The target is a lysozyme inhibitor LprI family protein from Massilia, possibly a single domain of it.

Target sequence: MAVDRLQAVAAIEQCNQFSQFYIRECLKKLATGSAAVLKQAEARAAATIAGWDESPTYIKEAGLKLRAANASFVRDRQVQCAFASALTGGGAGNSHEIKRLACVADMNARRTFQLDRDTGKLVPE

Starting nanobody, numbered sequentially along the chain: QVQLQESGGGLVQAGGSLRLSCAASGNTFSIMTMGWYRQAPGKEREFVASIIAGVITFYADSVKGRFTISRDNAKNTVYLQMNSLKPEDTAVYYCAVSRGLFIMSRSGLSYWGQGTQVTVSS

This is the structural model for those sequences.
């Protein structure tokens, strides 16, 4: 499915209605805003695991794995968005940053959804 | 599944104001973007305003300075304050939400309301 790729393209197209100066600032706002939402989702996921109706051993393991997965996501986001930026080739410097910021915003949004979806299944104590 | 309920539409004289509300219910986790679209008779649905991540706002040029979008994250509710209304603002106003950055008409990440009528008389 190409649905998720359409969101990154739509972000660039929507912000591109402004001058090159405004598109970068628009994408900076999107990247910053989506990072804040992701931080809140990470906290929600941790709280949901802490209140899970399960034995303490499994709650502790899930919390450790969440922290590891969150750290891995940060590394993957950096690598993936560096790759997305590289695909603009020898374009102007703004082209690289615009692509990177759109990638960051898209990945943050997708991760937020994933965390809420996956931990939303847990039954609270 | 997300259900959206618009309210606050009605008939108003030109120059007047209305405030639209849209409450999201059901599986509302991770709603990134909420927004408003409108459709006048015989026209395509058009973008009005959106709010992304609760803080970043975008407006169609035709409504800038007159309309204000806001979001109450605790209530999963988006508002559209419409001031200085003109007859050309007459339309059915649709609330929409997305788990992604932008609301897309053909996306499993986007959900649409049934619409509320706004009529601006001269």
């Amino acid at each position: 499915m190409a649905v998720d790729r359409l969101q990154a393209v739509a972000a660039i197209e929507q912000c591109n209605q402004f001058s090159q100066f405004y598109i970068r600032e628009c994408l900076k706002k999107l990247a910053t805003g989506s990072a804040a939402v992701l931080k809140q989702a990470e906290a929600r996921a941790a709280a949901t695991i802490a209140g899970w109706d399960e034995s303490p051993t499994y709650i502790k393991e899930a919390g450790l794995k969440l922290r590891a997965a969150n750290a891995s996501f940060v590394r993957d986001r950096q690598v993936q968005c560096a790759f997305a930026s590289a695909l603009t080739g020898g374009g102007a410097g703004n082209s690289h940053e615009i692509k990177r910021l759109a990638c960051v915003a898209d990945m943050n949004a997708r991760r937020t959804f994933q965390l809420d979806r996956d931990t939303g299944k847990l039954v609270p104590e | 599944q997300v259900q959206l309920q618009e309210s606050g539409g009605g008939l108003v004289q030109a120059g007047g104001s209305l405030r639209l509300s849209c409450a999201a219910s059901g599986n509302t986790f991770s709603i990134m973007t909420m927004g408003w679209y409108r459709q006048a008779p015989g026209k395509e649905r058009e973008f009005v305003a959106s709010i992304i991540a609760g803080v970043i706002t975008f407006y169609a040029d035709s409504v800038k300075g007159r309309f204000t979008i806001s979001r109450d994250n605790a209530k999963n509710t988006v508002y559209l304050q419409m001031n200085s209304l003109k007859p050309e603002d007459t339309a059915v106003y649709y609330c929409a939400v997305s788990r992604g950055l932008f609301i897309m008409s053909r996306s499993g990440l986007s959900y649409w309301g049934q619409g509320t009528q706004v009529t601006v008389s001269s």

All structures and binding outcomes here are computed predictions, and none comes from an assay.

## Candidate 1

The binder takes Met32Phe in CDR1, Ile56Leu and Phe58Ala in CDR2, and Gly100Ser in CDR3. The starting design has no reliable pose, so the old residues have no known partners. The candidate comes out behind in the prediction. It also fails to settle on the target, leaving no contacts to explain the loss.

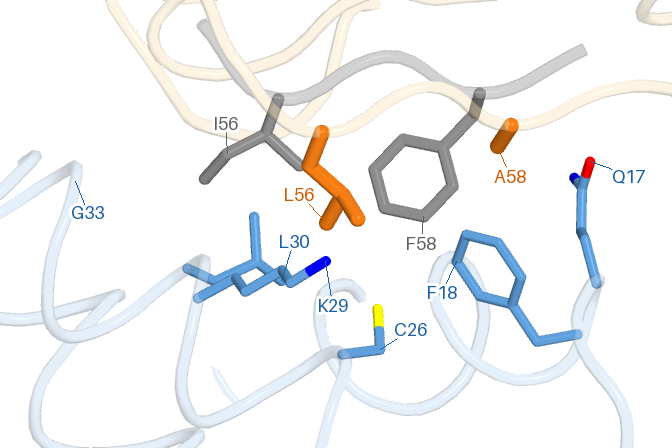
Binder Ile56Leu and Phe58Ala with target Phe18, Cys26, Lys29 and Leu30, showing old side chains in gray, new ones in orange and target residues in blue. Throughout, dashed lines are the polar contacts of just the one model drawn; the description keeps to bonds found in a majority of the models.

## Candidate 2

Phe102Ile replaces an aromatic ring in CDR3, again without known partners. This candidate comes out ahead and becomes the parent sequence. A pose emerges: Ile102 lies against target Ala10, Ala11 and Gln14, and its backbone hydrogen-bonds to target Gln7. Isoleucine probably fits this alanine-lined helix face better than a broad ring does.

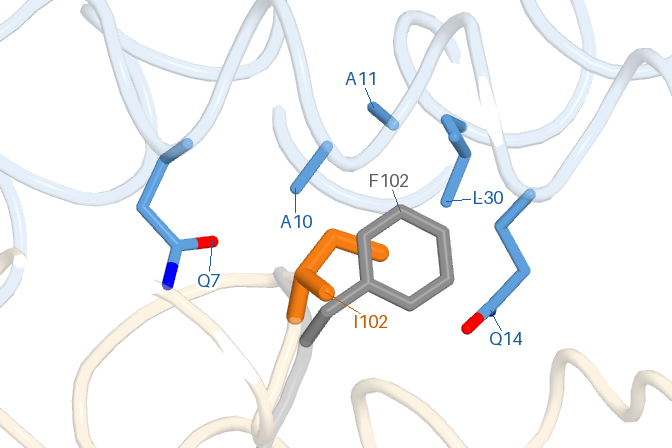
Binder Phe102Ile with target Gln7, Ala10, Ala11 and Gln14.

## Candidate 3

Phe29Ala in CDR1 joins Gly100Lys, Ile102Val and Ser105Tyr in CDR3. In the parent sequence, Phe29 rests on target Asp116, Gly100 grazes target Gln7, Ile102 covers the alanine patch, and Ser105 has no lasting partner. The prediction puts the candidate far behind. No dependable pose remains; trimming two packing side chains may contribute, but no mutation is isolated.

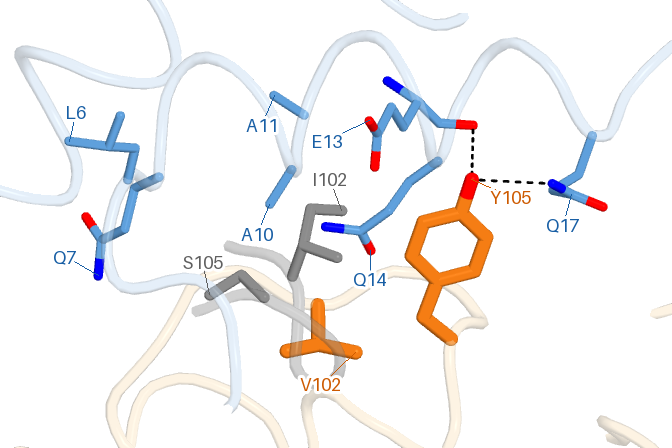
Binder Ile102Val and Ser105Tyr with target Gln7, Ala10, Ala11 and Gln14.

## Candidate 4

Ser30Leu changes a CDR1 residue that brushes target Phe113 and Asp116. With it come Gly100Ser beside target Gln7, Ile102Val on the alanine patch, and Ser105Leu at a position without steady contact. Together they come out behind, and the pose becomes uncertain. Valine may cover the patch less fully, though any of these mutations could be responsible.

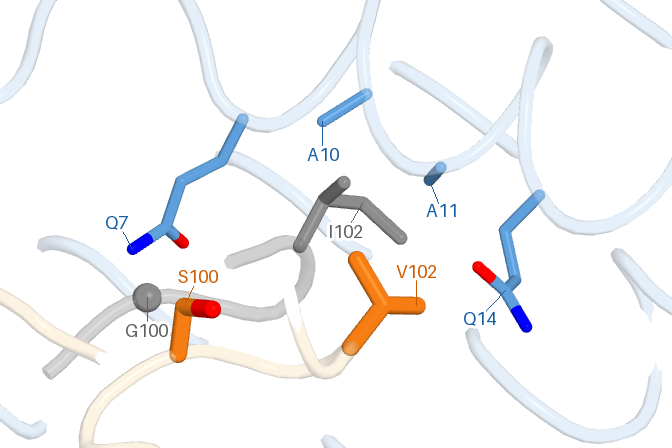
Binder Ile102Val and Gly100Ser with target Gln7, Ala10, Ala11 and Gln14.

## Candidate 5

Met32Ser and Ile56Asp make two nonpolar binder positions polar. Met32 sits against target Val37, Ala109 and Thr112, and Ile56 against target Lys29 and Gly33. The pair comes out far behind in the prediction. With no trustworthy pose, lost hydrophobic packing is a plausible reason; the nearby lysine does not appear to compensate by attracting aspartate.

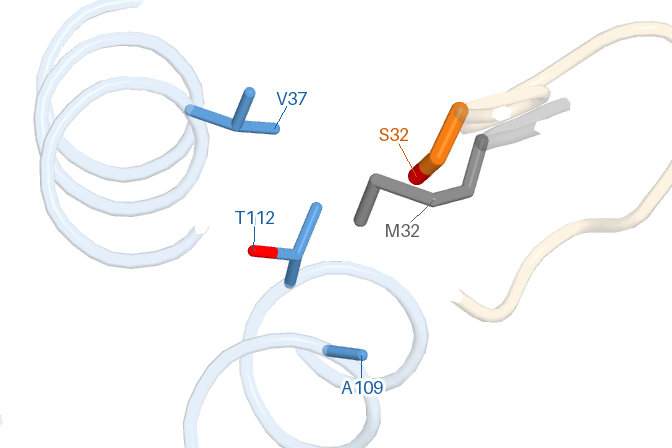
Binder Met32Ser with target Val37, Ala109 and Thr112.

## Candidate 6

The mutations are Ile52Val in CDR2 and Leu101Arg in CDR3. Ile52 skims target Leu30, while Leu101 nestles against target Ala105 and Ala109 and hydrogen-bonds through its backbone to target Gln7. This candidate lands far behind, without a settled pose. A long, charged side chain probably suits the alanines poorly, although Ile52Val may share the blame.

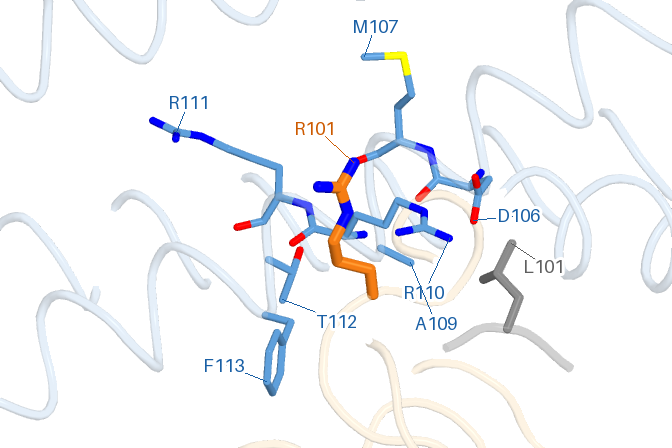
Binder Leu101Arg, laid onto the parent pose, with target Asp106, Ala109, Arg110 and Phe113.

## Candidate 7

Phe58Tyr adds a hydroxyl to a binder ring lying among target Phe18, Cys26, Lys29 and Leu30. Arg99Ile alters the CDR3 residue resting on target Phe113. In the prediction, the combination falls far behind and loses its pose. Burying a hydroxyl could be costly, as could shortening residue 99; the effects cannot be separated.

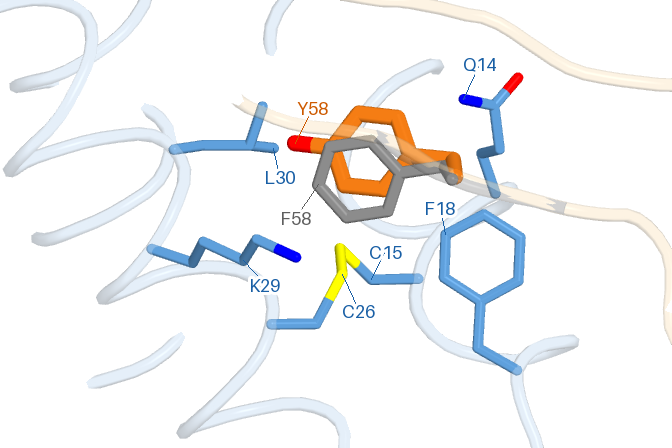
Binder Phe58Tyr, laid onto the parent pose, with target Phe18, Cys26, Lys29 and Leu30.

## Candidate 8

Leu101Val alone shortens the binder side chain on target Ala105 and Ala109. It comes out behind, with no reliable placement. Being nonpolar seems insufficient here: valine probably lacks the reach to meet the alanines while the backbone holds target Gln7.

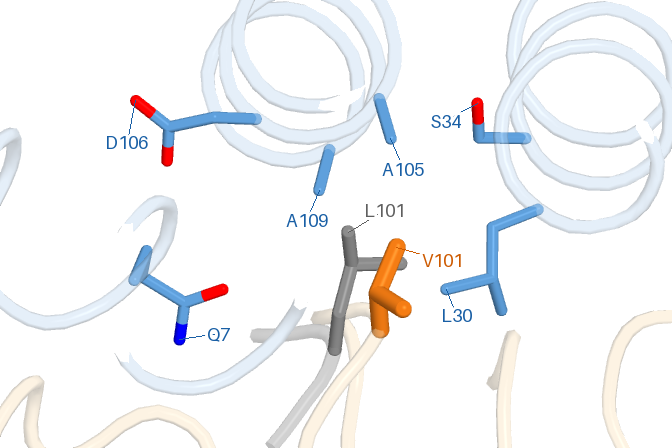
Binder Leu101Val with target Gln7, Ala105, Asp106 and Ala109.

## Candidate 9

Ser107Arg puts a positive charge at a CDR3 position that grazes target Asp4. The prediction places it behind the parent sequence. A salt bridge is chemically conceivable, but no firm pose forms, and the contacts do not explain why.

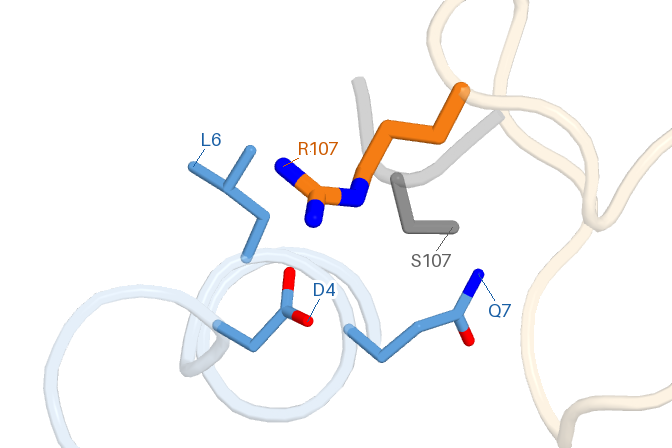
Binder Ser107Arg, laid onto the parent pose, with target Asp4, Leu6 and Gln7.

## Candidate 10

Ser50Pro and Tyr59Trp change CDR2 residues that lightly touch target Gln14 and Phe18, respectively. The candidate comes out behind. It keeps a pose, with Pro50 against target Phe18 and Leu101 gaining target Asp106, but Trp59 finds no steady partner and Phe58 leaves target Leu30. That loosened hydrophobic packing may outweigh the gains.

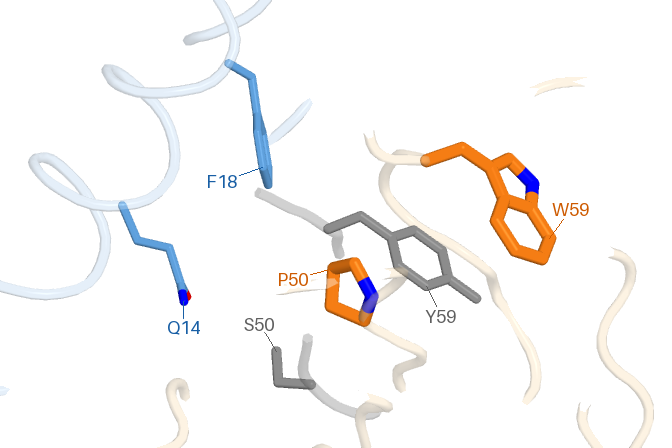
Binder Ser50Pro and Tyr59Trp with target Gln14 and Phe18.

## Candidate 11

Ala53Val enlarges a CDR2 residue that skims target Gly33 and Val37. This single mutation comes out far behind in the prediction, and the pose dissolves. The binder probably approaches the helix too closely at this glycine to accommodate a branched side chain.

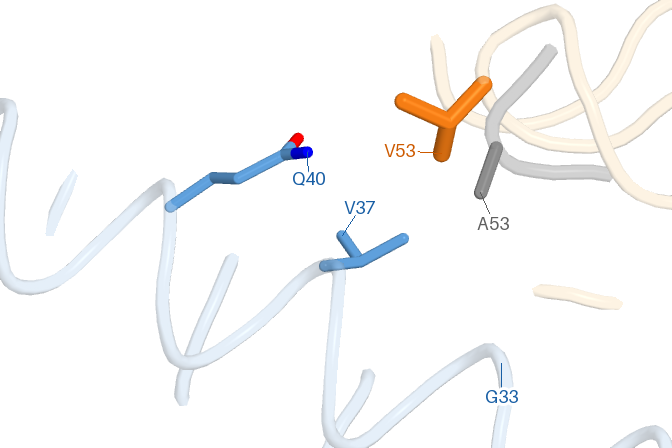
Binder Ala53Val with target Gly33, Val37 and Gln40.

## Candidate 12

Leu101Phe puts a ring where the binder's leucine meets target Ala105 and Ala109. The result is behind the parent sequence, with no settled pose. Since both smaller and larger nonpolar residues lose, the site seems to select for leucine's shape.

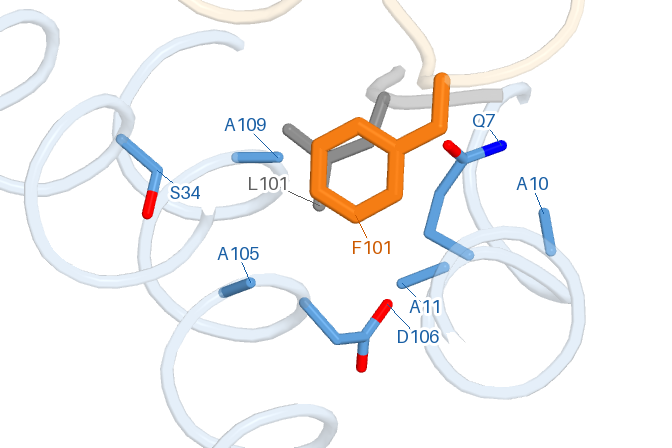
Binder Leu101Phe with target Gln7, Ala105, Asp106 and Ala109.

## Candidate 13

The binder takes Tyr59Phe, Arg99Asp, Leu101Asp and Ser107Gly. Tyr59 and Ser107 only brush target Phe18 and Asp4, whereas Arg99 leans on target Phe113 and Leu101 on target Ala105 and Ala109. The set comes out far behind and cannot be placed reliably. Acids facing nonpolar surface near target Asp106 are a likely cause, though neither is tested alone.

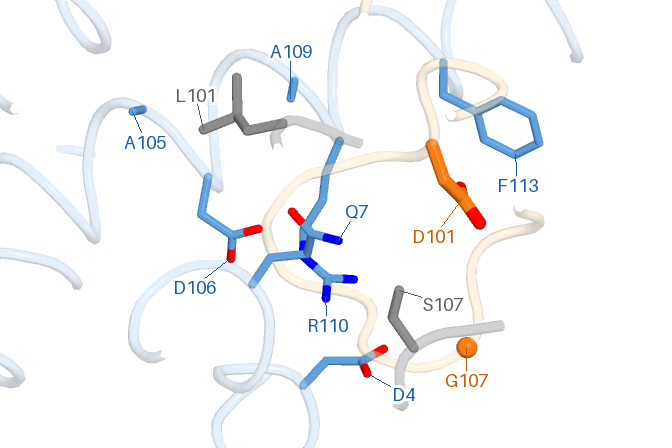
Binder Leu101Asp and Ser107Gly, laid onto the parent pose, with target Asp4, Ala105, Asp106 and Ala109.

## Candidate 14

Phe58Tyr and Tyr59Arg accompany Ser98Gly and Ile102Phe. Phe58 occupies the target's Phe18, Cys26 and Leu30 patch, Tyr59 grazes its edge, Ser98 in CDR3 has no steady partner, and Ile102 covers target Ala10 and Ala11. The prediction leaves this candidate far behind, its pose unresolved. Undoing the helpful Phe102Ile probably hurts, and the added hydroxyl may too.

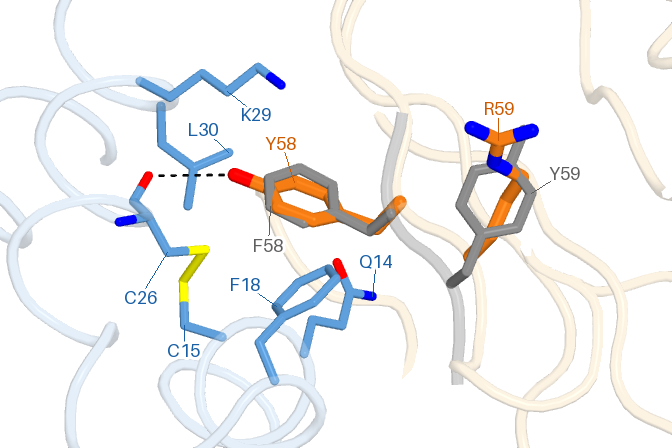
Binder Phe58Tyr and Tyr59Arg with target Gln14, Phe18, Cys26 and Leu30.

## Candidate 15

Tyr59Arg is paired with Ser98Asp. In the parent sequence, Tyr59 brushes target Phe18 and Ser98 makes no lasting contact. The pair comes out far ahead in the prediction and is carried forward.

Arg59 still only grazes target Phe18, and Asp98 just reaches target Gln7. The gains lie elsewhere: binder Ser50 hydrogen-bonds to target Gln14, Phe58 packs against that glutamine, and Ile56 meets target Leu30. CDR2 seems better seated, but the mutated residues' own contacts do not explain it, and neither earns sole credit.

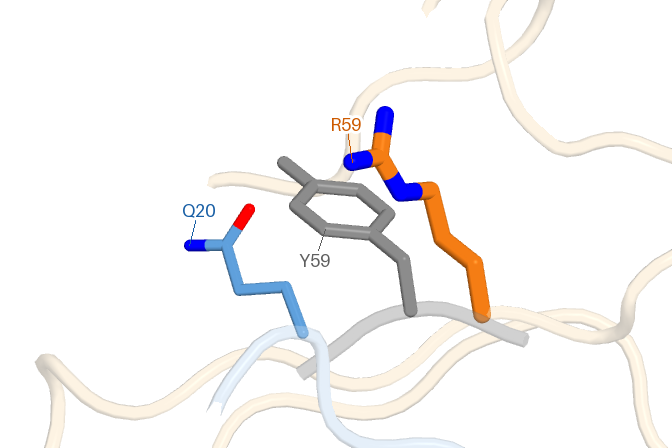
Binder Tyr59Arg with target Gln20.

## Candidate 16

Ile56Val trims the binder residue lying on target Lys29 and Leu30. It comes out about level, so the parent sequence stays. Valine keeps both partners, suggesting the extra carbon is dispensable, although binder Met104 loses its packing on target Leu6.

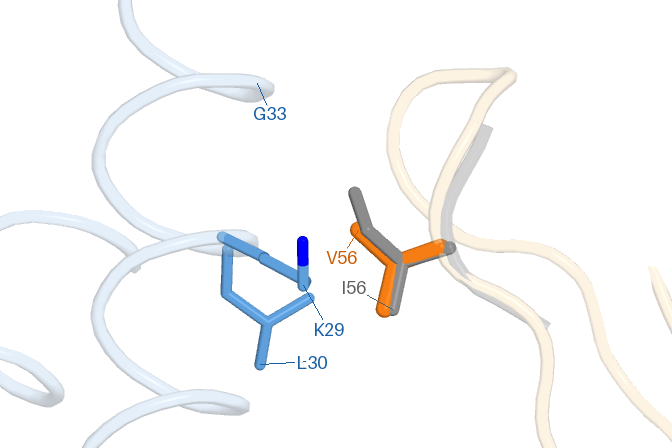
Binder Ile56Val with target Lys29, Leu30 and Gly33.

## Candidate 17

Val55Ile and Ile56Val in CDR2 join Asp98Ser and Arg99Tyr in CDR3. Val55 has no steady partner, Ile56 lies on target Lys29 and Leu30, Asp98 grazes target Gln7, and Arg99 rests on target Phe113. The prediction puts this candidate ahead, and it becomes the parent sequence.

Ile55 now skims target Gly33, Val56 keeps its partners, Ser98 has no lasting contact, and Tyr99 packs on target Phe113. Binder Phe29 and Ser30 lose packing on target Asp116 and Phe113, respectively. Aromatic contact from Tyr99 may help, though it is not isolated. Asp98 appears dispensable in this setting.

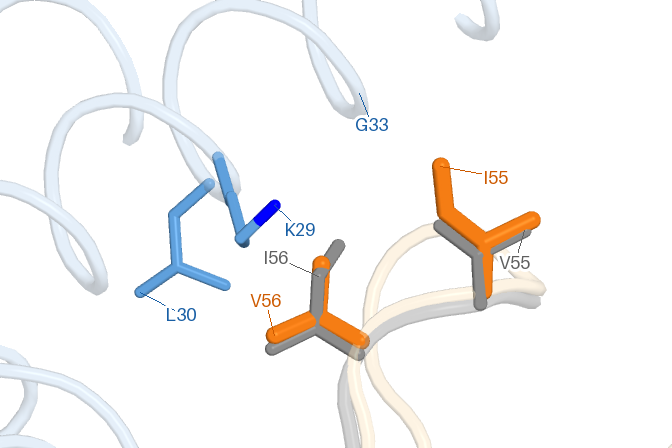
Binder Ile56Val and Val55Ile with target Lys29, Leu30 and Gly33.

## Candidate 18

Phe58Val and Ile102Phe come together. Binder Phe58 now spans target Gln14, Cys15, Phe18, Ser19, Cys26 and Leu30, while Ile102 holds target Gln7, Ala10, Ala11 and Gln14. The candidate comes out far behind.

The pose shifts, with Val58 retaining only target Gln14 and Phe102 only target Ala11. Binder Ser30 gains a hydrogen bond to target Asp116 but leaves target Thr112. The hydrogen bonds from Ser50 to target Gln14 and from Arg59's backbone to target Phe18 disappear. Valine is probably too small for its site, and phenylalanine too bulky for the alanine patch.

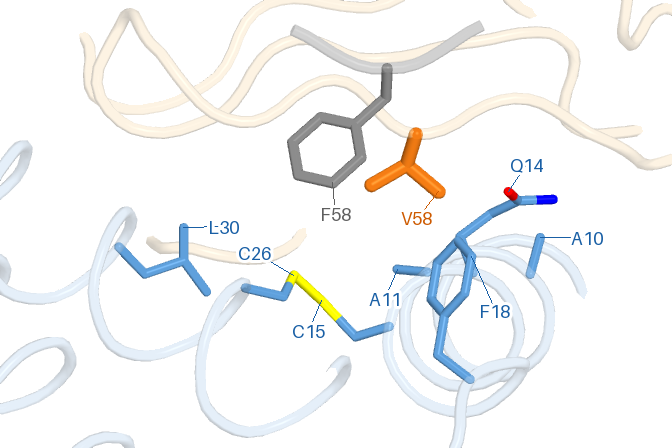
Binder Phe58Val with target Gln14, Cys15, Phe18, Cys26 and Leu30.

## The resulting design

Candidate 17 is the best overall, far ahead of the start in the prediction and with a confidently modelled interface. It carries Val55Ile, Ile56Val, Tyr59Arg, Arg99Tyr and Phe102Ile.

Final sequence: QVQLQESGGGLVQAGGSLRLSCAASGNTFSIMTMGWYRQAPGKEREFVASIIAGIVTFRADSVKGRFTISRDNAKNTVYLQMNSLKPEDTAVYYCAVSYGLIIMSRSGLSYWGQGTQVTVSS

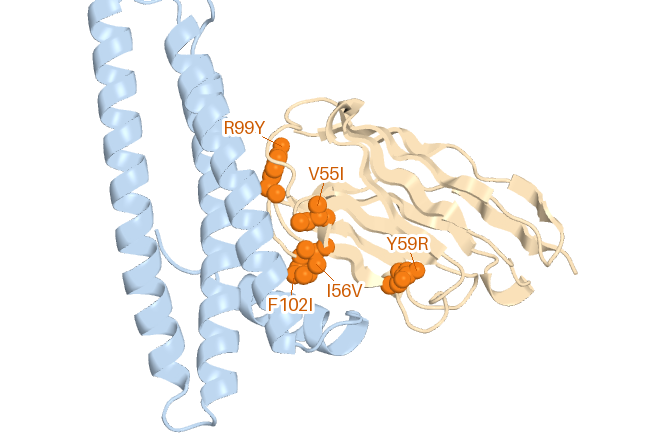
The final complex, with the target pale blue, the binder pale orange and side chains that differ from the start as orange spheres.

## What the target wants

The predictions favor closely fitted nonpolar side chains on a mostly helical surface. In CDR3, Leu101 suits target Ala105 and Ala109, Ile102 suits target Ala10 and Ala11, and both backbones hydrogen-bond to target Gln7. Tyr99 and Leu109 cover target Phe113, and Met104 meets target Leu6.

In CDR2, they favor Phe58 among target Phe18, Cys26 and Leu30, a small Ala53 opposite target Gly33, and valine or isoleucine at 56. Ser50 hydrogen-bonds to target Gln14, and Arg59 pairs backbone to backbone with target Phe18, which framework Phe47 also touches. In CDR1, Met32 covers target Val37 and Ala109, while Phe29 and Ser30 reach target Arg44 and Asp116.

The predictions argue against resizing Leu101, enlarging Ala53, and placing phenylalanine at binder position 102 or arginine at 107. On evidence from combined mutations only, they also disfavor replacing Phe58, making Met32 polar, and putting a charge at 101 or an acid at 56 or 99.